# Substitutions in a minibinder against ribonuclease P protein

The target was the ribonuclease P protein component from Chloroflexota, possibly a single domain of it.

Target sequence: MLRPRANAAPRAASDQLEKLARKEDFERVRREGARWRGKYCVLNAARAPAQADEPHGLQTRVGYITTRAIGSAVKRNRARRLLQEAMRHLSDSIAPGWDIVLIAQPSIIAESARMQQVQDDLLWLLNKAHLIRTAPIAK

Starting minibinder sequence: NEEEFDYSKLLQLDLKGMTYDEFEEEFFKLFEELEDKYMEDNGLTEEEYDFGPGPRIYEEVDEVFDEALDMWEEAQK

Structure prediction before any mutation:
Amino acid sequence: MLRPRANAAPRAASDQLEKLARKEDFERVRREGARWRGKYCVLNAARAPAQADEPHGLQTRVGYITTRAIGSAVKRNRARRLLQEAMRHLSDSIAPGWDIVLIAQPSIIAESARMQQVQDDLLWLLNKAHLIRTAPIAK
Amino acid sequence: NEEEFDYSKLLQLDLKGMTYDEFEEEFFKLFEELEDKYMEDNGLTEEEYDFGPGPRIYEEVDEVFDEALDMWEEAQK
Repeated sequence: MLRPRANAAPRAASDQLEKLARKEDFERVRREGARWRGKYCVLNAARAPAQADEPHGLQTRVGYITTRAIGSAVKRNRARRLLQEAMRHLSDSIAPGWDIVLIAQPSIIAESARMQQVQDDLLWLLNKAHLIRTAPIAK
Repeated sequence: NEEEFDYSKLLQLDLKGMTYDEFEEEFFKLFEELEDKYMEDNGLTEEEYDFGPGPRIYEEVDEVFDEALDMWEEAQK
């Protein structure tokens, strides 16, 4: 049985982000996606593949990579949790229809990054990548 | 194909008197065993594992750790 999370309030509405769970999707984003480097992570993004038989296939999906460059399993888990929580806070702002992979950089642990710092870095990255839904970027 | 955390291995540790940092390290050593089994079961190298989605237990690791932490806190009483 899992205990309730003490430090995070559940969102009242449905979560806007899905998990990127398939190995081939991670490989596709790595191969085809554009990348932007922030202070605490690299953001790699590609358009979600078209799914003719998926009537709700416009959800943005997010995957998280923490490599051994981060450190031990303790440090990798902390890095992953920080990125996940920061993305959850930003989820309403994120454009639909994307596959996003976030790759933690060692600095997120080495500099003891706080949640607000991670959120600020991710928001900057999302803006650089044109992934914020507030308005279309001129094309 | 999901890995489940074996809390009985945690109970085999002498938790009383263990500092939080020592406990956290021991917990994640046990968690690494689950990761190793996942890699073995799926034929993954460490590189393939590091750059992939990982096991589903990753989504639950925070909840698993919180439960394990309750056990550690109780042992300190």

All structures and binding effects described here, however plausible, were computed rather than measured.

## Candidate 1: E35F

E35F, in the binder's second helix, was predicted to weaken binding greatly. Glu35 had formed a salt bridge with target Arg76, and with phenylalanine there, no reliable binding pose emerged. An aromatic ring cannot balance an arginine's charge, which may explain the loss. The starting design remained the parent sequence, the best so far and the basis for the next substitution.

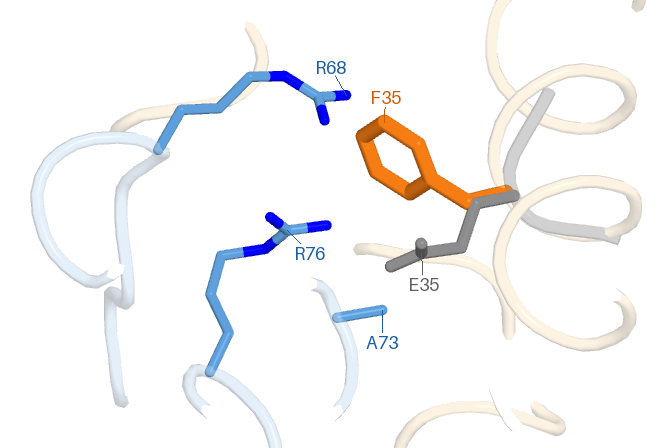
E35F laid onto the parent's pose near target Arg68, Ala73 and Arg76, with the old side chain gray, the new one orange and target residues blue. Here and below, any dashes link polar atoms that lie close in one sampled model; some don't hold up in repeat predictions, and the text doesn't count them.

## Candidate 2: E59L

With E59L, in the third helix, predicted affinity increased. Glu59 had rested against target Lys19 without a salt bridge. Leucine made a backbone hydrogen bond to Lys19 and lay against target Ala21, whose methyl group plausibly suited its shape. Elsewhere, binder Asp66 gained a hydrogen bond to the backbone of target Ala6, and binder Glu73 a salt bridge with target Arg5. This candidate became the parent sequence.

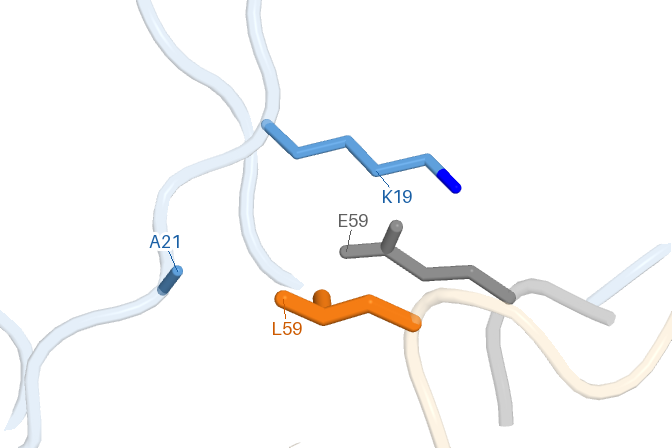
E59L beside target Lys19 and Ala21.

## Candidate 3: Y20W and E35K

Together, the second-helix substitutions Y20W and E35K sharply decreased predicted affinity. Tyr20 had touched target Leu2 and hydrogen-bonded to the backbone of target Arg3, while Glu35 had paired with target Arg76. The candidate could not be placed with confidence. Lysine might repel Arg76, and tryptophan is bulkier than tyrosine and lacks its hydroxyl, but the two effects could not be separated. Neither substitution was kept.

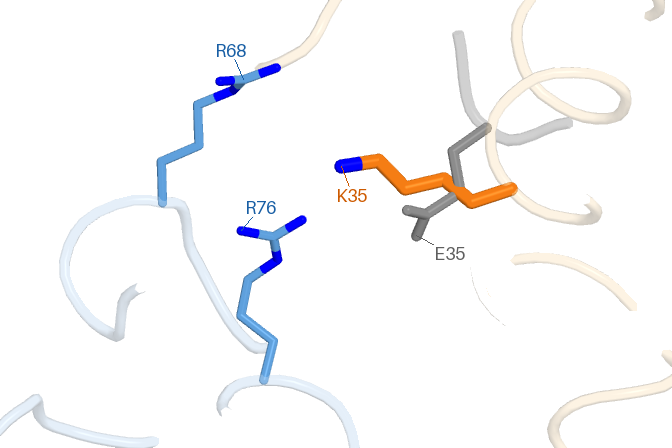
E35K near target Arg68 and Arg76.

## Candidate 4: F65G

F65G, in the third helix, was predicted to weaken binding. The phenylalanine ring had lain against target Arg3, whereas glycine only grazed target Leu2. Binder Asp66, Leu69 and Glu73 also lost contacts with target Arg5 and Ala6, outweighing, it seemed, a new salt bridge from binder Glu35 to target Arg68. The ring probably helped hold the target's N-terminal loop in place, and it was retained.

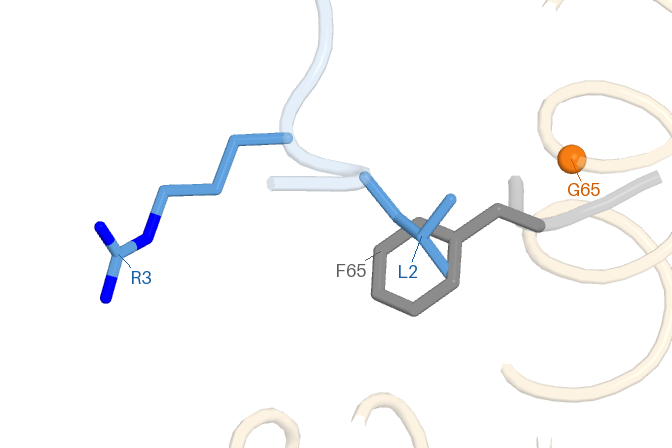
F65G near target Leu2 and Arg3.

## Candidate 5: F28R and L69N

A large decrease in predicted affinity followed F28R, in the second helix, combined with L69N, in the third. Phe28 had covered target Ala73, Val74 and Asn77, and Leu69 had leaned on target Arg5. The model found no convincing pose for the candidate. Both substitutions replaced nonpolar contacts with polar groups, so either could have been responsible. The parent sequence was unchanged.

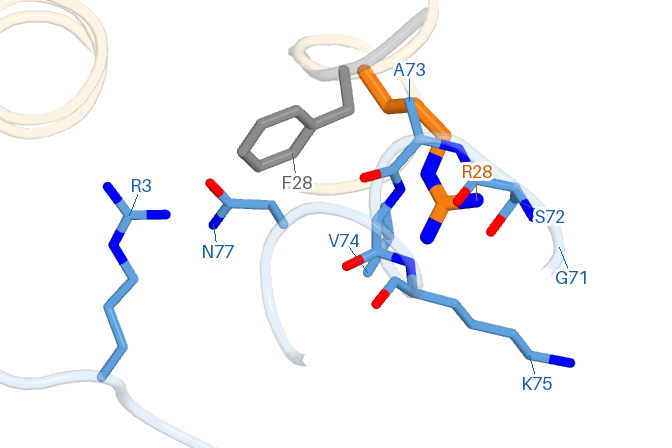
F28R laid onto the parent's pose, with target Arg3, Ala73, Val74, Asn77 and their neighbors.

## Candidate 6: D62Y

D62Y, in the third helix, left predicted affinity about the same. Asp62 had touched target Ala6 and formed salt bridges with target Arg80 and Arg81. Tyrosine instead lay against target Asn77 and Arg80, and the binder shifted. Binder Tyr20, Glu35 and Met39 gained contacts, while Glu32 and Pro53 lost some. The gains apparently offset the losses, and Asp62 stayed.

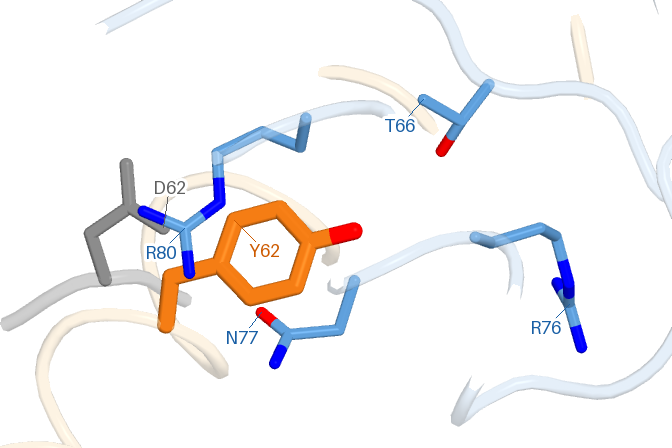
D62Y, with the old binder laid onto the new pose, near target Thr66, Arg76, Asn77 and Arg80.

## Candidate 7: E47D and E63S

The third-helix pair E47D and E63S was predicted to weaken binding. Glu47 had only brushed target Arg30, and Glu63 target Ala6, and neither shorter replacement held a lasting contact. Binder Glu46 settled against target Arg68, but binder Asp50 and Asp66 lost hydrogen bonds to the target's backbone. Those indirect losses may have mattered, though neither substitution could be singled out. Both were discarded.

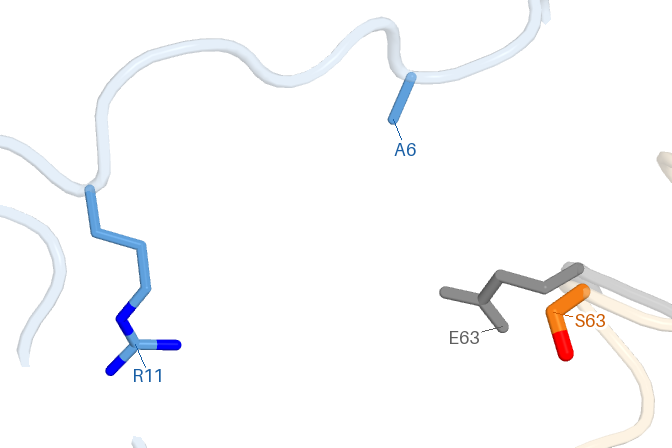
E63S near target Ala6 and Arg11.

## Candidate 8: E35Q

Predicted affinity fell steeply with E35Q. The second-helix glutamate had been paired with target Arg76, and the glutamine candidate had no dependable pose. Glutamine preserves glutamate's size and can still form hydrogen bonds, but is neutral. Alongside the phenylalanine and lysine results, this suggested that the negative charge itself mattered. Glu35 was retained.

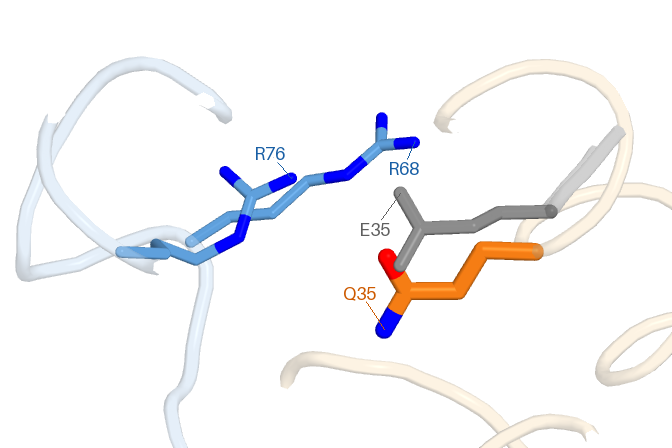
E35Q near target Arg68 and Arg76.

## Candidate 9: F28H and D62Y

Combining F28H, in the second helix, with D62Y, in the third, decreased predicted affinity. Phe28 had contacted target Ala73, Val74 and Asn77, and Asp62 had bridged to target Arg80 and Arg81. The candidate's placement was uncertain. Because D62Y alone had made little difference, the smaller, more polar histidine was the likelier cause, although a joint effect remained possible. The pair was dropped.

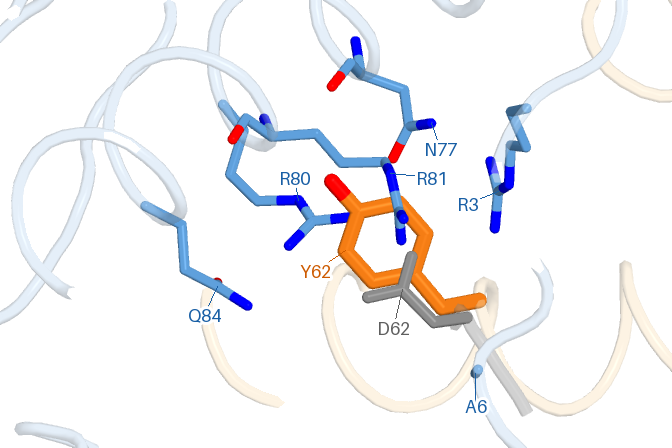
D62Y laid onto the parent's pose, with target Asn77, Arg80, Arg81 and nearby residues.

## Candidate 10: M39H

M39H, in the second helix, was predicted to weaken binding. Methionine had made only glancing contact with target Arg68, and histidine made no consistent contact. Binder Asp50 lost its hydrogen bond to the Arg68 backbone, while binder Leu59 gained contact with target Lys19. The rigid ring may have disturbed the fit around Arg68, but the contacts gave no clear explanation. Met39 stayed.

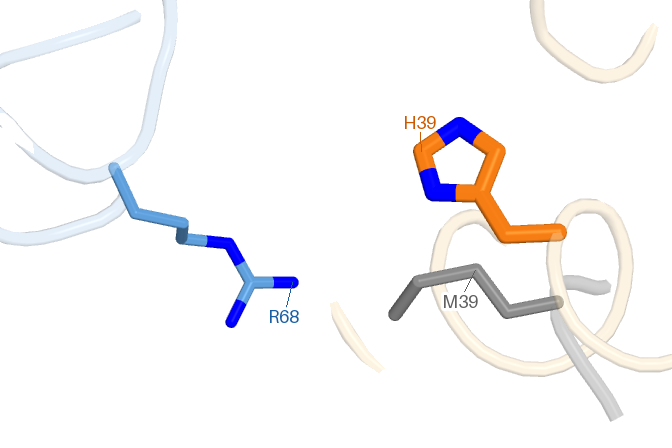
M39H near target Arg68.

## Candidate 11: F65K

With F65K, predicted affinity decreased. The third-helix ring no longer supported target Arg3, and lysine brought a positive charge close to target Arg81. As with glycine, binder Asp66 and Leu69 lost their contacts with target Ala6 and Arg5. Loss of the ring was therefore the likely shared cause, perhaps compounded here by repulsion. The substitution was not kept.

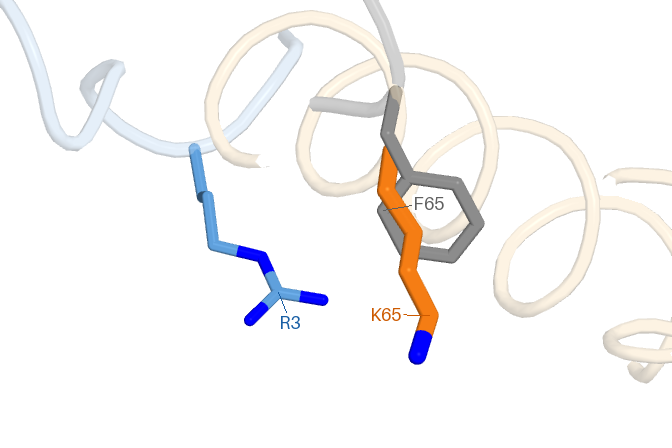
F65K beside target Arg3.

## Candidate 12: E46F

The third-helix substitution E46F was predicted to weaken binding. Glutamate had only skimmed target Arg68 in the parent sequence, while phenylalanine pressed against it. Closer contact thus brought no benefit, possibly because it cost a negative charge near that arginine. Glu46 was retained.

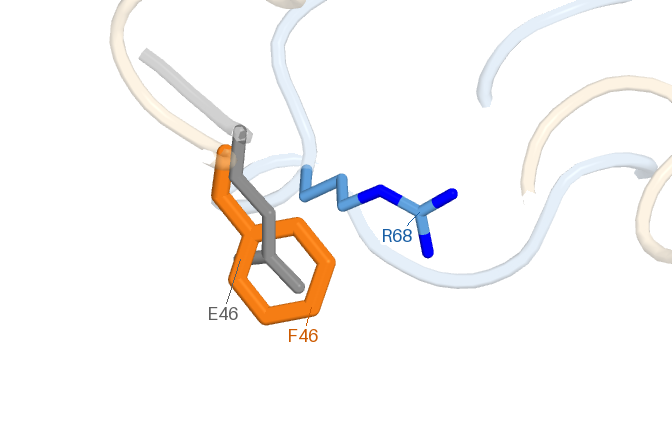
E46F beside target Arg68.

## Candidate 13: D50E

D50E, in the third helix, was predicted to strengthen binding greatly. Both aspartate and glutamate touched target Thr67 and hydrogen-bonded to the backbone of target Arg68. The differences lay elsewhere: binder Glu32 and Glu35 gained salt bridges with Arg68, while binder Pro53 left target Lys23 and Phe26, and binder Leu59 lost its backbone hydrogen bond. The extra methylene may have preserved the hydrogen bond at position 50 while letting the second helix engage Arg68. This became the parent sequence, carrying E59L and D50E.

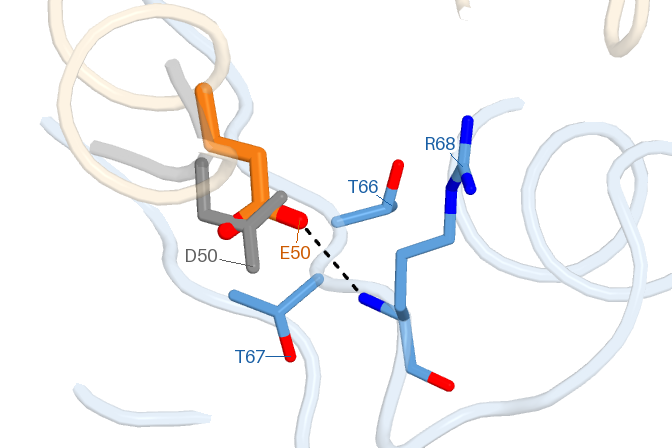
D50E beside target Thr66, Thr67 and Arg68.

## Candidate 14: L59I

L59I caused a large decrease in predicted affinity. The third-helix leucine had contacted target Lys19 and Ala21, but its isomer yielded no trustworthy pose. Isoleucine branches closer to the backbone and is somewhat less suited to helices, so shape probably mattered beyond hydrophobicity. The contacts did not explain the size of the effect. Leu59 stayed.

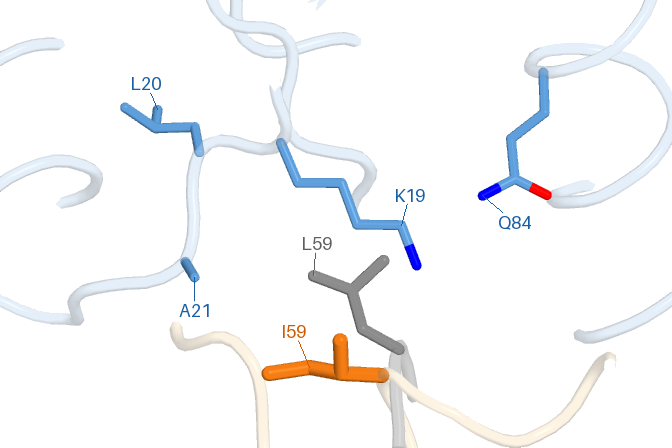
L59I with target Lys19, Leu20, Ala21 and Gln84.

## Candidate 15: P53A and E63D

Predicted affinity increased with P53A and E63D, both in the third helix. Neither Pro53 nor Glu63 had held a stable target contact in the parent sequence, and Ala53 made none either. Asp63, however, hydrogen-bonded to target Asn7, and binder Asp66 moved against target Ala6. The shorter acid may have fitted this loop better, or replacing proline may have steadied the helix. Neither was tested alone, and both entered the parent sequence.

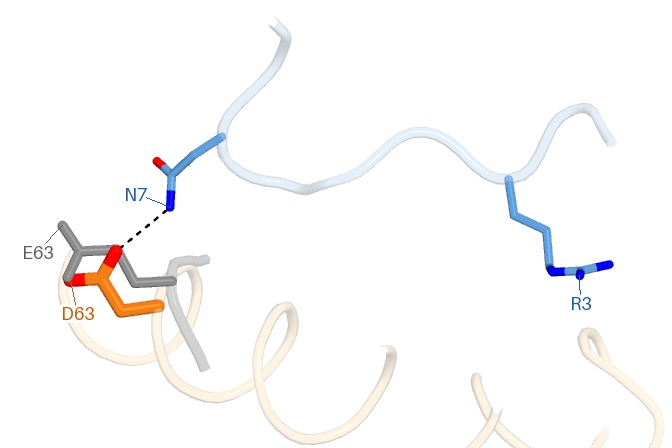
E63D near target Arg3 and Asn7.

## Candidate 16: L59K

L59K was predicted to weaken binding considerably. Like leucine, lysine at this third-helix position touched target Lys19, but binder Arg56 lost contact with target Ala21, and binder Asp66 with target Ala6. A positive charge beside Lys19 was plausibly unfavorable. Since glutamate and isoleucine had also fared worse, the site seemed to prefer leucine's particular combination of shape and nonpolarity. Leucine was kept.

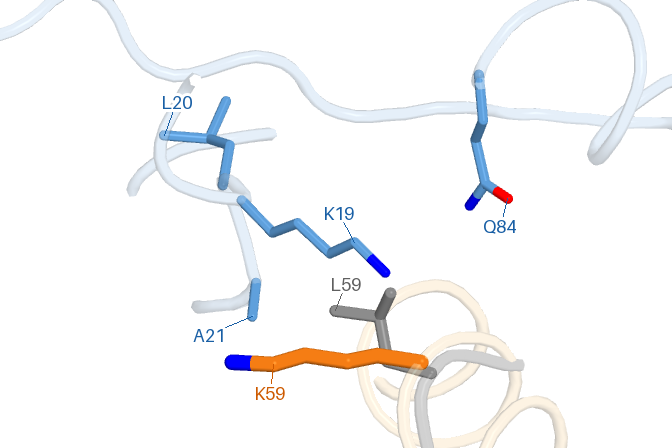
L59K with target Lys19, Leu20, Ala21 and Gln84.

## Candidate 17: F51S and E73A

Pairing F51S and E73A in the third helix markedly decreased predicted affinity. Phe51 had lain against target Arg30 and Ile65, and Glu73 had formed a salt bridge with target Arg5. Neither small replacement maintained contact. Salt bridges from binder Glu32 to target Arg68 and from binder Glu47 to target Arg30 also disappeared. The cost could have come from the lost ring, the lost charge or both, and the pair was discarded.

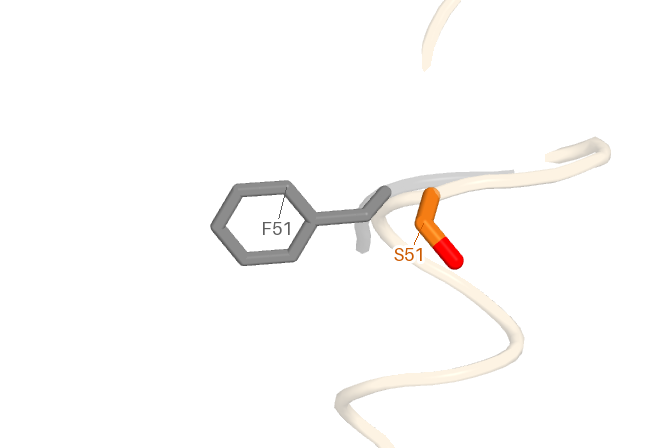
F51S, with the old binder laid onto the new pose and no target residue close enough to be drawn.

## Candidate 18: E50Y

With E50Y, predicted affinity was essentially unchanged. The third-helix glutamate had touched target Thr67 and hydrogen-bonded to the backbone of target Arg68. Tyrosine spread across target Thr66, Thr67 and Arg68 and hydrogen-bonded to Arg68 and Arg76, while binder Phe51 reached target Ile103. These added contacts may have just compensated for the missing charge. Both residues extend farther than aspartate, suggesting that reach mattered here. Glu50 was retained.

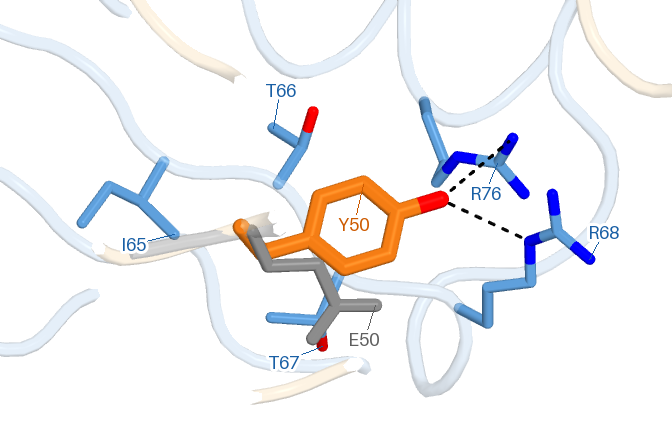
E50Y with target Ile65, Thr66, Thr67, Arg68 and Arg76.

## The final design

Candidate 15 was the best overall, carrying D50E, P53A, E59L and E63D. Its predicted affinity was far higher than that of the starting design, and its interface was modelled with confidence.

Final sequence: NEEEFDYSKLLQLDLKGMTYDEFEEEFFKLFEELEDKYMEDNGLTEEEYEFGAGPRIYLEVDDVFDEALDMWEEAQK

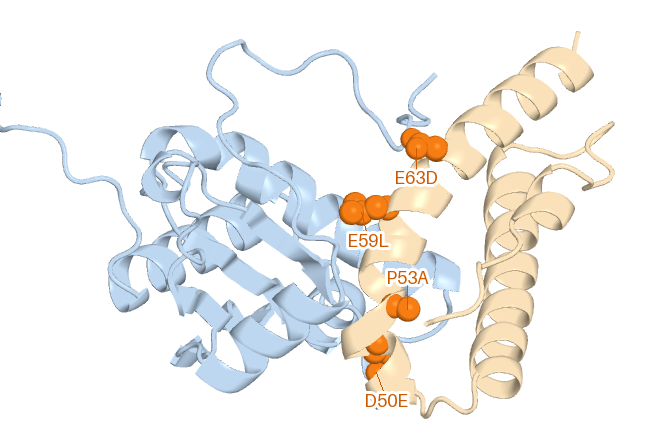
The final complex, with the target pale blue, the binder pale orange and side chains that differ from the start as orange spheres.

## What the predictions favored

The predictions favored an acidic binder surface facing the target's arginines. Binder Glu32 and Glu35 paired with target Arg68 and Arg76, and binder Asp36 and Glu46 added salt bridges to Arg68. Position 35 appeared to require its charge. Position 50 favored a hydrogen-bonding side chain longer than aspartate, with glutamate and tyrosine performing alike. At position 62, aspartate and tyrosine were comparable beside target Arg80.

Nonpolar side chains supplied the fit. Leucine was preferred at binder position 59, near target Lys19, and phenylalanine at position 65, near the target's N-terminal loop. Binder Asp63, Asp66, Leu69, Asp70 and Glu73 held that loop from Arg5 to Asn7. Binder Phe28, on target Ala73 and Val74, and binder Phe51, on target Arg30 and Ile65, also seemed worth preserving, although they were changed only in pairs.

The predictions argued against removing the acid at binder position 35, placing lysine at 59 or 65, and using isoleucine at 59, glycine at 65, histidine at 39 or phenylalanine at 46. Additional contact alone did not reliably increase predicted affinity.